# Fitting a nanobody to a strand and a helix

How can one binder satisfy both a β-strand and the helix beside it, where backbone hydrogen-bonding groups, greasy side chains and charges of both signs lie close together? This site, on a bacterial secondary thiamine-phosphate synthase enzyme, poses that problem to a nanobody. Every structure and binding verdict here comes from computation, not experiment.

Target: MAVHGGMLRVETAGDGKIVDLTDGVRSVVRTSGVVRGAATVFARGATVAVTTMEYEPGGVEDLTELLEQLVPRARAWAHSRLNGDTNAHAHVRAALIGPSESVPIVEGELLLGTWQQIVLLDFDDRPRQREVAVQILS

Starting nanobody: QVQLQESGGGLVQPGGSLRLSCAASGSVSSIDEMGWYRQAPGKQRELVAAILSNNIEIYADSVKGRFTISRDNAKNTVYLQMNSLKPEDTAVYYCTATYRGEKSDYWGQGTQVTVSS

Here is the predicted structure of the unmutated complex.
């Protein structure tokens, strides 16, 4: 029986770190034996997100800088005031990007562009061990 | 090219623990993924856990929360800590390795894990 899912466990450095998940997702797809379908990649947590991007230092820096400009850590956030915490920016950033991506599987491969990686963004302000579910529908 | 040697299997009671080891030798520098598959009598081989060169860990749903994979890069060795063992975990456990860019896995000879009263 082919495995139709798995869980990735990822250590993150916190503070907006971006981790390339692509090879982990490919491994789950390969071991599933699924030839045509879709892989859903879902990060569990209110301060994490999943998207696709070209995973290279310039793009990572640009995205990180833009998120700080649009959703700055140092703002008088209502969430922080009401809940007494300091990571409101992480919750807002995660909500803006979203926790999941769905990537088609064709001929046993993820349908990704040459410059397109699946990434985890961890916006929390301390190192974490994060769980990312990979569920394959065929 | 790569040689994989498993150890640590044995007989254990339900609820017990075992720690499997897999030492890699030979052409180890370009290994992208190491992991464990298992095969019970009359069943197909299934993934148990794997660890990638960037330290992402992969777990099958059936072992999530009970098993932990880890790596010692200095020894080219991966470990599988198996806790809360159940009779359903009884199988031959095979260490596997995959080189970057290759689709084929390399397999060890396997080690027997038996969980029974």
């Amino acid at each position: 029986m082919a495995v139709h899912g798995g869980m990735l466990r990822v250590e993150t450095a916190g503070d907006g770190k971006i981790v390339d998940l692509t090879d982990g997702v490919r491994s789950v797809v390969r071991t599933s034996g699924v030839v045509r379908g879709a892989a859903t990649v879902f990060a569990r947590g209110a301060t994490v997100a999943v998207t696709t991007m070209e995973y290279e230092p310039g793009g990572v820096e640009d995205l990180t800088e833009l998120l700080e400009q649009l959703v700055p850590r140092a703002r008088a956030w209502a969430h922080s005031r009401l809940n007494g915490d300091t990571n409101a920016h992480a919750h807002v950033r995660a909500a803006l990007i979203g926790p999941s991506e769905s990537v088609p599987i064709v001929e046993g491969e993820l349908l990704l562009g040459t410059w397109q990686q699946i990434v985890l963004l961890d916006f929390d302000d301390r190192p974490r061990q994060r769980e990312v579910a990979v569920q394959i529908l065929s | 090219q790569v040689q994989l040697q498993e150890s640590g299997g044995g007989l254990v009671q339900p609820g017990g623990s075992l720690r499997l080891s897999c030492a890699a030798s030979g052409s180890v520098s370009s290994i992208d993924e190491m992991g464990w598959y298992r095969q019970a009598p009359g069943k197909q081989r299934e993934l148990v856990a794997a660890i990638l060169s960037n330290n992402i860990e992969i777990y099958a749903d059936s072992v999530k929360g009970r098993f932990t994979i880890s790596r010692d890069n200095a020894k080219n060795t991966v470990y599988l800590q198996m806790n809360s063992l159940k009779p359903e975990d009884t199988a031959v456990y095979y260490c596997t390795a995959t080189y970057r860019g290759e689709k084929s896995d390399y397999w060890g000879q396997g080690t027997q894990v038996t969980v029974s009263s």

Numbering is sequential along each chain, not by an antibody scheme. Mutations are always in the nanobody, and the residues they contact are the target's. Each mutant is made from and compared with the reference, the best design so far.

## Leu52Ser/Ile56Phe

Problem: In CDR2, Leu52 rests against the target's Asp23, and Ile56 against Leu8, Val10 and Leu21. Is this mutant predicted to improve on the reference?

Solution: No, it is a large step backward, with no reliable pose. Serine may give up packing, or phenylalanine may crowd the hydrophobic patch.

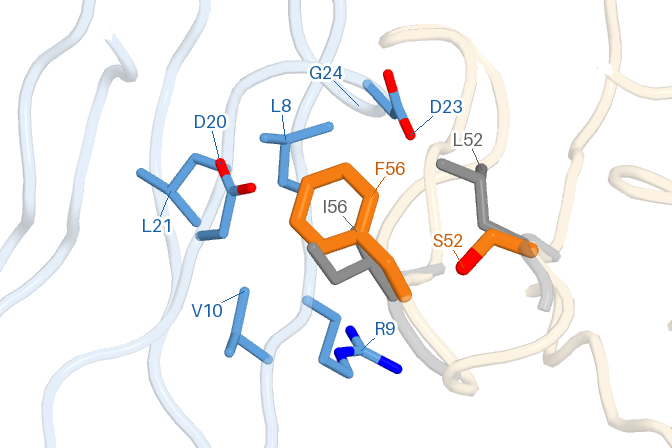
Leu52Ser/Ile56Phe overlaid on the earlier pose near Leu8, Val10 and Asp23, with old side chains gray, new ones orange and target residues blue. The close-ups each come from a single predicted structure, whose polar contacts are dashed; only those that persist from model to model count as bonds in the text.

## Asp32Asn/Ile56Val

Problem: Asp32 in CDR1 lies near the target's like-charged Asp23, while Ile56 touches Leu8, Val10 and Leu21. Does the mutant outperform the reference in predicted binding?

Solution: Yes, and it becomes the reference. Asn32 hydrogen-bonds to Asp23, and Val56 retains Leu8 and Val10. Trading repulsion for a hydrogen bond plausibly helps, though neither mutation is tested alone.

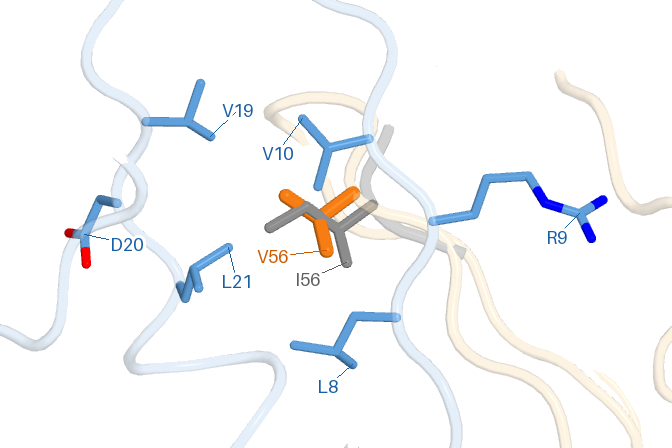
Ile56Val beside the target's Leu8, Val10 and Leu21.

## Leu52Ile/Ile58Val

Problem: Leu52 contacts Asp23, and Ile58, also in CDR2, contacts Leu8 and Gly24. Do these mutations strengthen or weaken the modelled complex?

Solution: They weaken it greatly. Ile52 still meets Asp23, but Val58 keeps only Leu8. The nanobody gains a backbone bond to the target's Glu11, yet loses hydrogen bonds to Ser27 and Asp20 and packing against Thr31, suggesting a shifted fit.

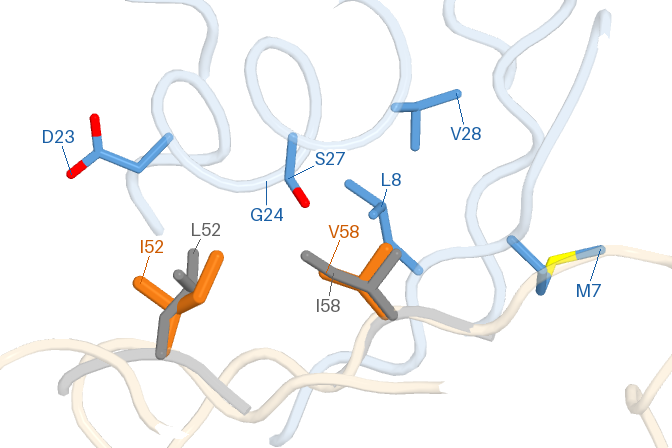
Leu52Ile/Ile58Val near the target's Leu8, Asp23 and Gly24.

## Glu33Asp/Val56Asn

Problem: Glu33 in CDR1 hydrogen-bonds to Ser27 and forms a salt bridge with Arg30. Val56 covers Leu8 and Val10. What is the predicted binding verdict?

Solution: Strongly unfavorable, with no dependable pose. Aspartate shortens the acid's reach and asparagine puts polar atoms against a greasy surface, so either could be responsible.

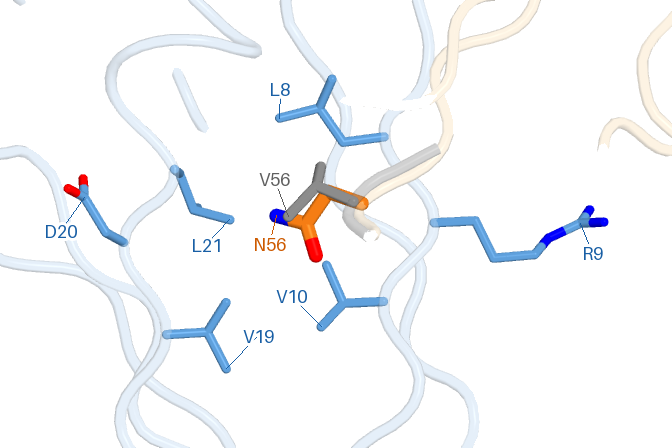
Val56Asn overlaid on the earlier pose near the target's Leu8 and Val10.

## Glu57Gly

Problem: Glu57 pairs backbone to backbone with the target's Arg9 and also packs against it. Is glycine expected to be an improvement?

Solution: No, a step backward. The backbone bond survives, but packing against Arg9 goes, as do other contacts with the target's Met7, Gly24 and Thr31. Glycine's flexibility probably loosens the paired strand.

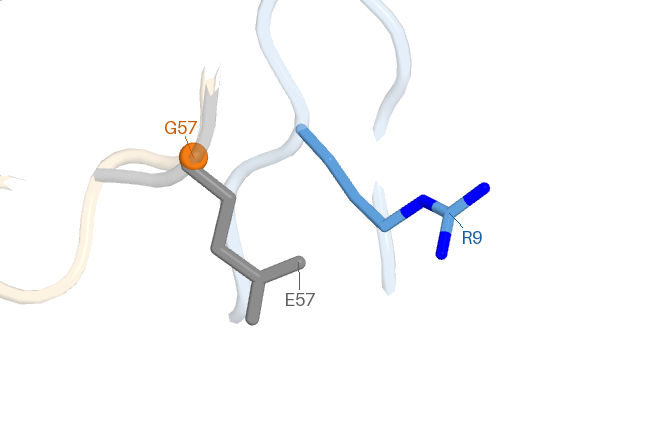
Glu57Gly opposite the target's Arg9.

## Asn32His/Leu52Ser

Problem: Asn32 hydrogen-bonds to Asp23, and Leu52 leans on the same residue. Does this mutant outperform the reference in the model?

Solution: No, it underperforms badly. His32 merely rests against Asp23, and Ser52 makes no lasting contact. Losing both holds on one helix residue is a likely explanation.

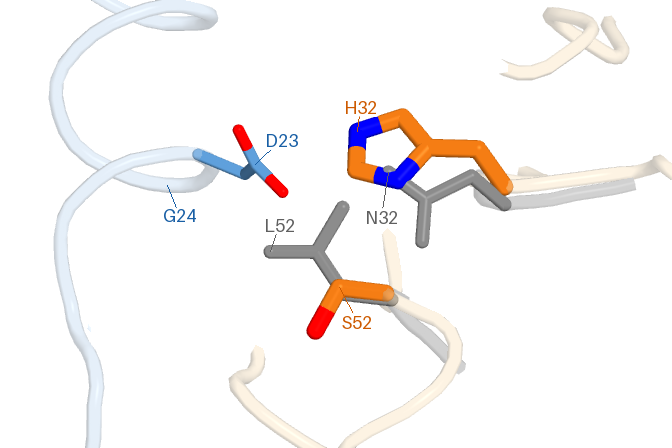
Asn32His/Leu52Ser near the target's Asp23 and Gly24.

## Thr98Leu/Asp105Leu

Problem: Neither CDR3 residue touches the target steadily in the reference, although Asp105 pairs with Arg30 in the starting design. Do two leucines strengthen or weaken the predicted complex?

Solution: They strengthen it, and both are carried forward. Each only grazes Arg30. They may shelter its aliphatic stem or settle CDR3, but such faint contacts do not really explain the gain.

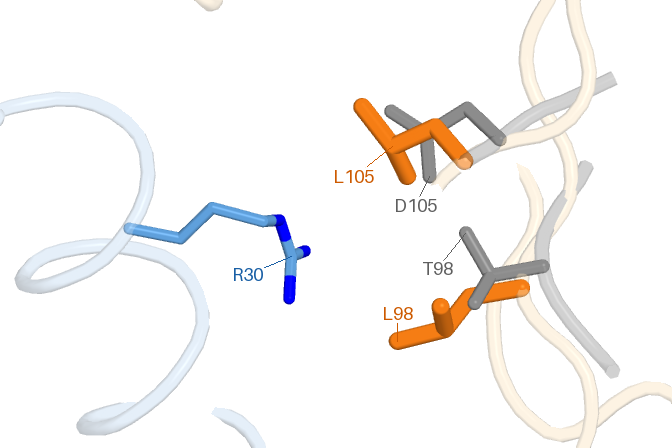
Thr98Leu/Asp105Leu beside the target's Arg30.

## Asn32Phe

Problem: Asn32 donates a hydrogen bond to Asp23. What is the computed verdict on an aromatic ring here?

Solution: Unfavorable: weaker binding is predicted. Phe32 packs against Asp23 without hydrogen bonding, and the nanobody's Ile58 loses the target's Gly24. This lone mutation suggests that the carboxylate prefers a small donor to bulk.

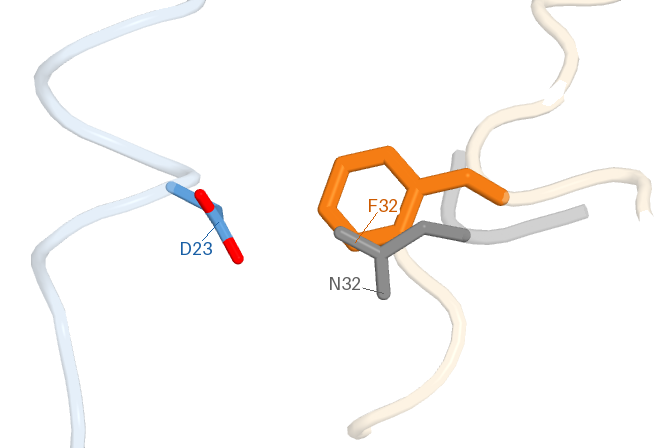
Asn32Phe beside the target's Asp23.

## Ile58Val

Problem: Ile58 lies between strand and helix, touching Leu8 and Gly24. Is valine alone predicted to improve on the reference?

Solution: Yes, and this mutant becomes the reference. Val58 keeps both contacts and adds Ser27, while the nanobody's Leu52 reaches the target's Gly24 and its Lys103 packs against Glu109. One less carbon may let the helix sit closer. This casts suspicion on Ile52 in Leu52Ile/Ile58Val, although the background differs.

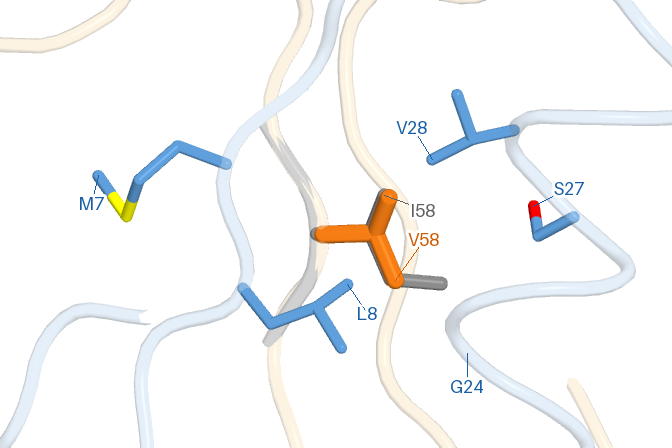
Ile58Val among the target's Leu8, Gly24 and Ser27.

## Glu33Met/Asn54Ser

Problem: Glu33 engages Ser27 and Arg30, and Asn54 in CDR2 hydrogen-bonds to the backbone of Asp20. Does the mutant outperform the reference in predicted binding?

Solution: No, it falls far short. Met33 only packs against Ser27, and Ser54 has no stable partner. The nanobody's Leu47 gains contact with the target's Ser27 and Val28, but this apparently cannot replace three polar links and packing lost elsewhere.

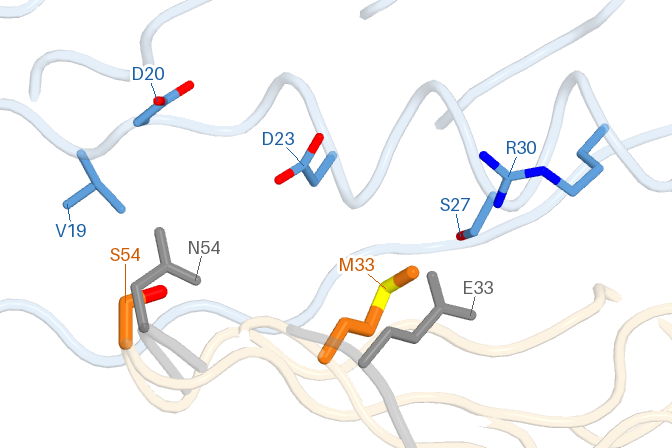
Glu33Met/Asn54Ser near the target's Asp20, Ser27 and Arg30.

## Asn54Phe/Leu98Ile

Problem: Asn54 bonds to the Asp20 backbone, and Leu98 brushes Arg30. Do these mutations strengthen or weaken the modelled complex?

Solution: They weaken it severely, leaving no trustworthy pose. Phenylalanine is bulky and cannot supply that hydrogen bond, making it the likelier cause, but Ile98 may contribute.

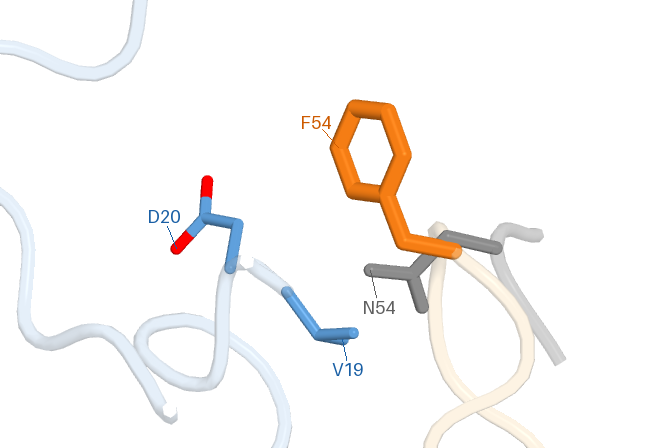
Asn54Phe overlaid on the earlier pose near the target's Val19 and Asp20.

## Leu52Ser/Leu98Glu

Problem: Leu52 now covers Asp23 and Gly24, while Leu98 lightly meets Arg30. What is the predicted binding verdict?

Solution: Strongly unfavorable. Glu98 forms a salt bridge with Arg30, but Ser52 loses hold of the helix, and other packing against the target's Ser27 and Thr31 disappears. All three mutants containing Ser52 fare far worse, which implicates it without isolating it.

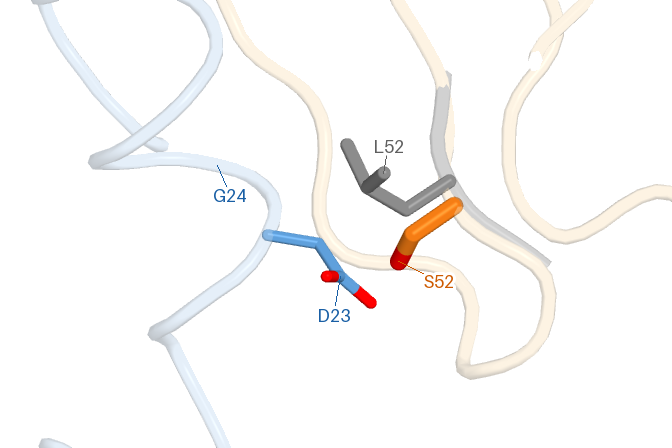
Leu52Ser near the target's Asp23 and Gly24.

## Glu33Asp/Tyr59His

Problem: Glu33 links Ser27 and Arg30. Tyr59 in CDR2 pairs with the backbone of Met7 and packs against that residue. Is the mutant expected to be an improvement?

Solution: No, a large step backward. Asp33 keeps Arg30 but misses Ser27. His59 keeps the backbone bond but packs against Arg9 instead of Met7. Framework contacts with the target's Thr31 also rearrange, so the smaller side chains may unsettle the fit.

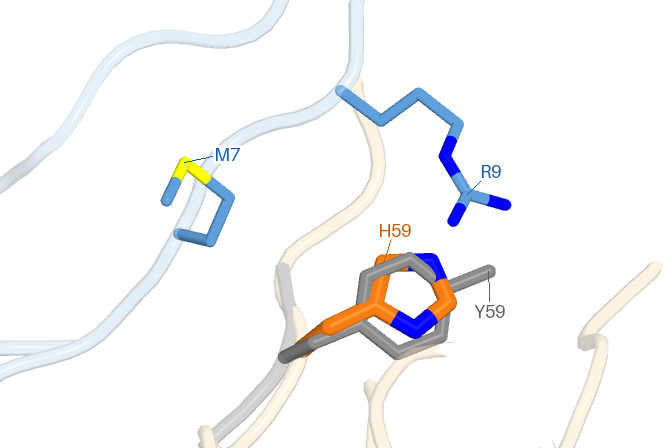
Tyr59His beside the target's Met7 and Arg9.

## Tyr59Asp/Lys103Asn

Problem: Tyr59 holds Met7, and Lys103 in CDR3 packs against Glu109 and forms a salt bridge with it. Does this mutant outperform the reference in the model?

Solution: No, it underperforms. Asp59 keeps the backbone bond and gains a salt bridge with Arg9, while Asn103 only skims Arg30 and Glu109. The new ion pair seemingly cannot repay both the old one and the lost packing against Met7.

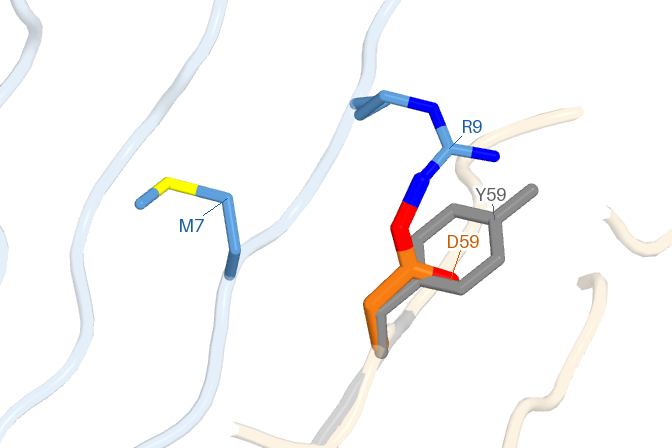
Tyr59Asp beside the target's Met7 and Arg9.

## Asn54Thr/Tyr59Ile

Problem: Asn54 bonds to the Asp20 backbone, and Tyr59 both pairs with and covers Met7. Do the mutations strengthen or weaken the predicted complex?

Solution: They weaken it. Thr54 finds no steady partner, and Ile59 keeps only the backbone bond. The nanobody's Lys64 gains a salt bridge with the target's Glu131, but its Glu57 loses one with Arg9. Both β-branched replacements probably lack the necessary reach.

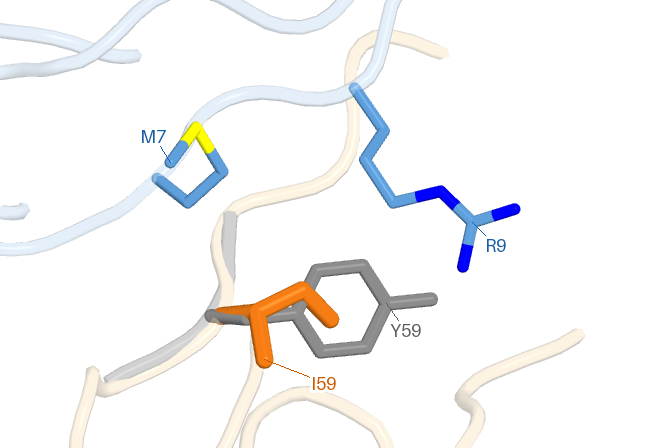
Tyr59Ile beside the target's Met7 and Arg9.

## What this target wants

The best design carries Asp32Asn/Ile56Val/Ile58Val/Thr98Leu/Asp105Leu. It has a confidently modelled interface and is predicted to bind far better than the start.

Final nanobody: QVQLQESGGGLVQPGGSLRLSCAASGSVSSINEMGWYRQAPGKQRELVAAILSNNVEVYADSVKGRFTISRDNAKNTVYLQMNSLKPEDTAVYYCTALYRGEKSLYWGQGTQVTVSS

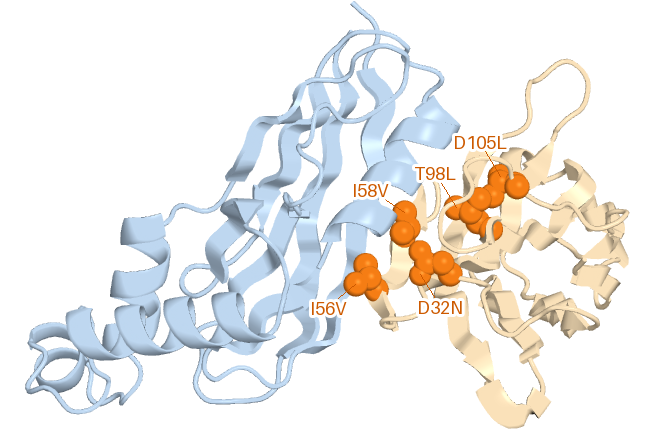
The final complex, with the target pale blue, the nanobody pale orange and side chains that differ from the start as orange spheres.

Along the strand, the predictions favor backbone pairing from nanobody positions 57 and 59, supported by glutamate against the target's Arg9 and tyrosine against Met7. Compact valines at 56 and 58 suit the hydrophobic surface around the target's Leu8.

Around the helix, they favor a small neutral donor at 32 for the target's Asp23, glutamate at 33 to span Ser27 and Arg30, leucine at 52 over Asp23 and Gly24, and asparagine at 54 for the Asp20 backbone. The framework's Tyr37 and Leu47 hold the target's Thr31. In CDR3, leucines at 98 and 105 are favored together beside Arg30, with lysine at 103 facing Glu109.

The predictions disfavor phenylalanine at 32 and glycine at 57. On evidence from paired mutations only, they also discourage an acid at 32, aromatic or polar residues at 56, and replacements at 33, 52, 54 and 59. A new salt bridge does not appear to be worth the loss of established packing and hydrogen bonds.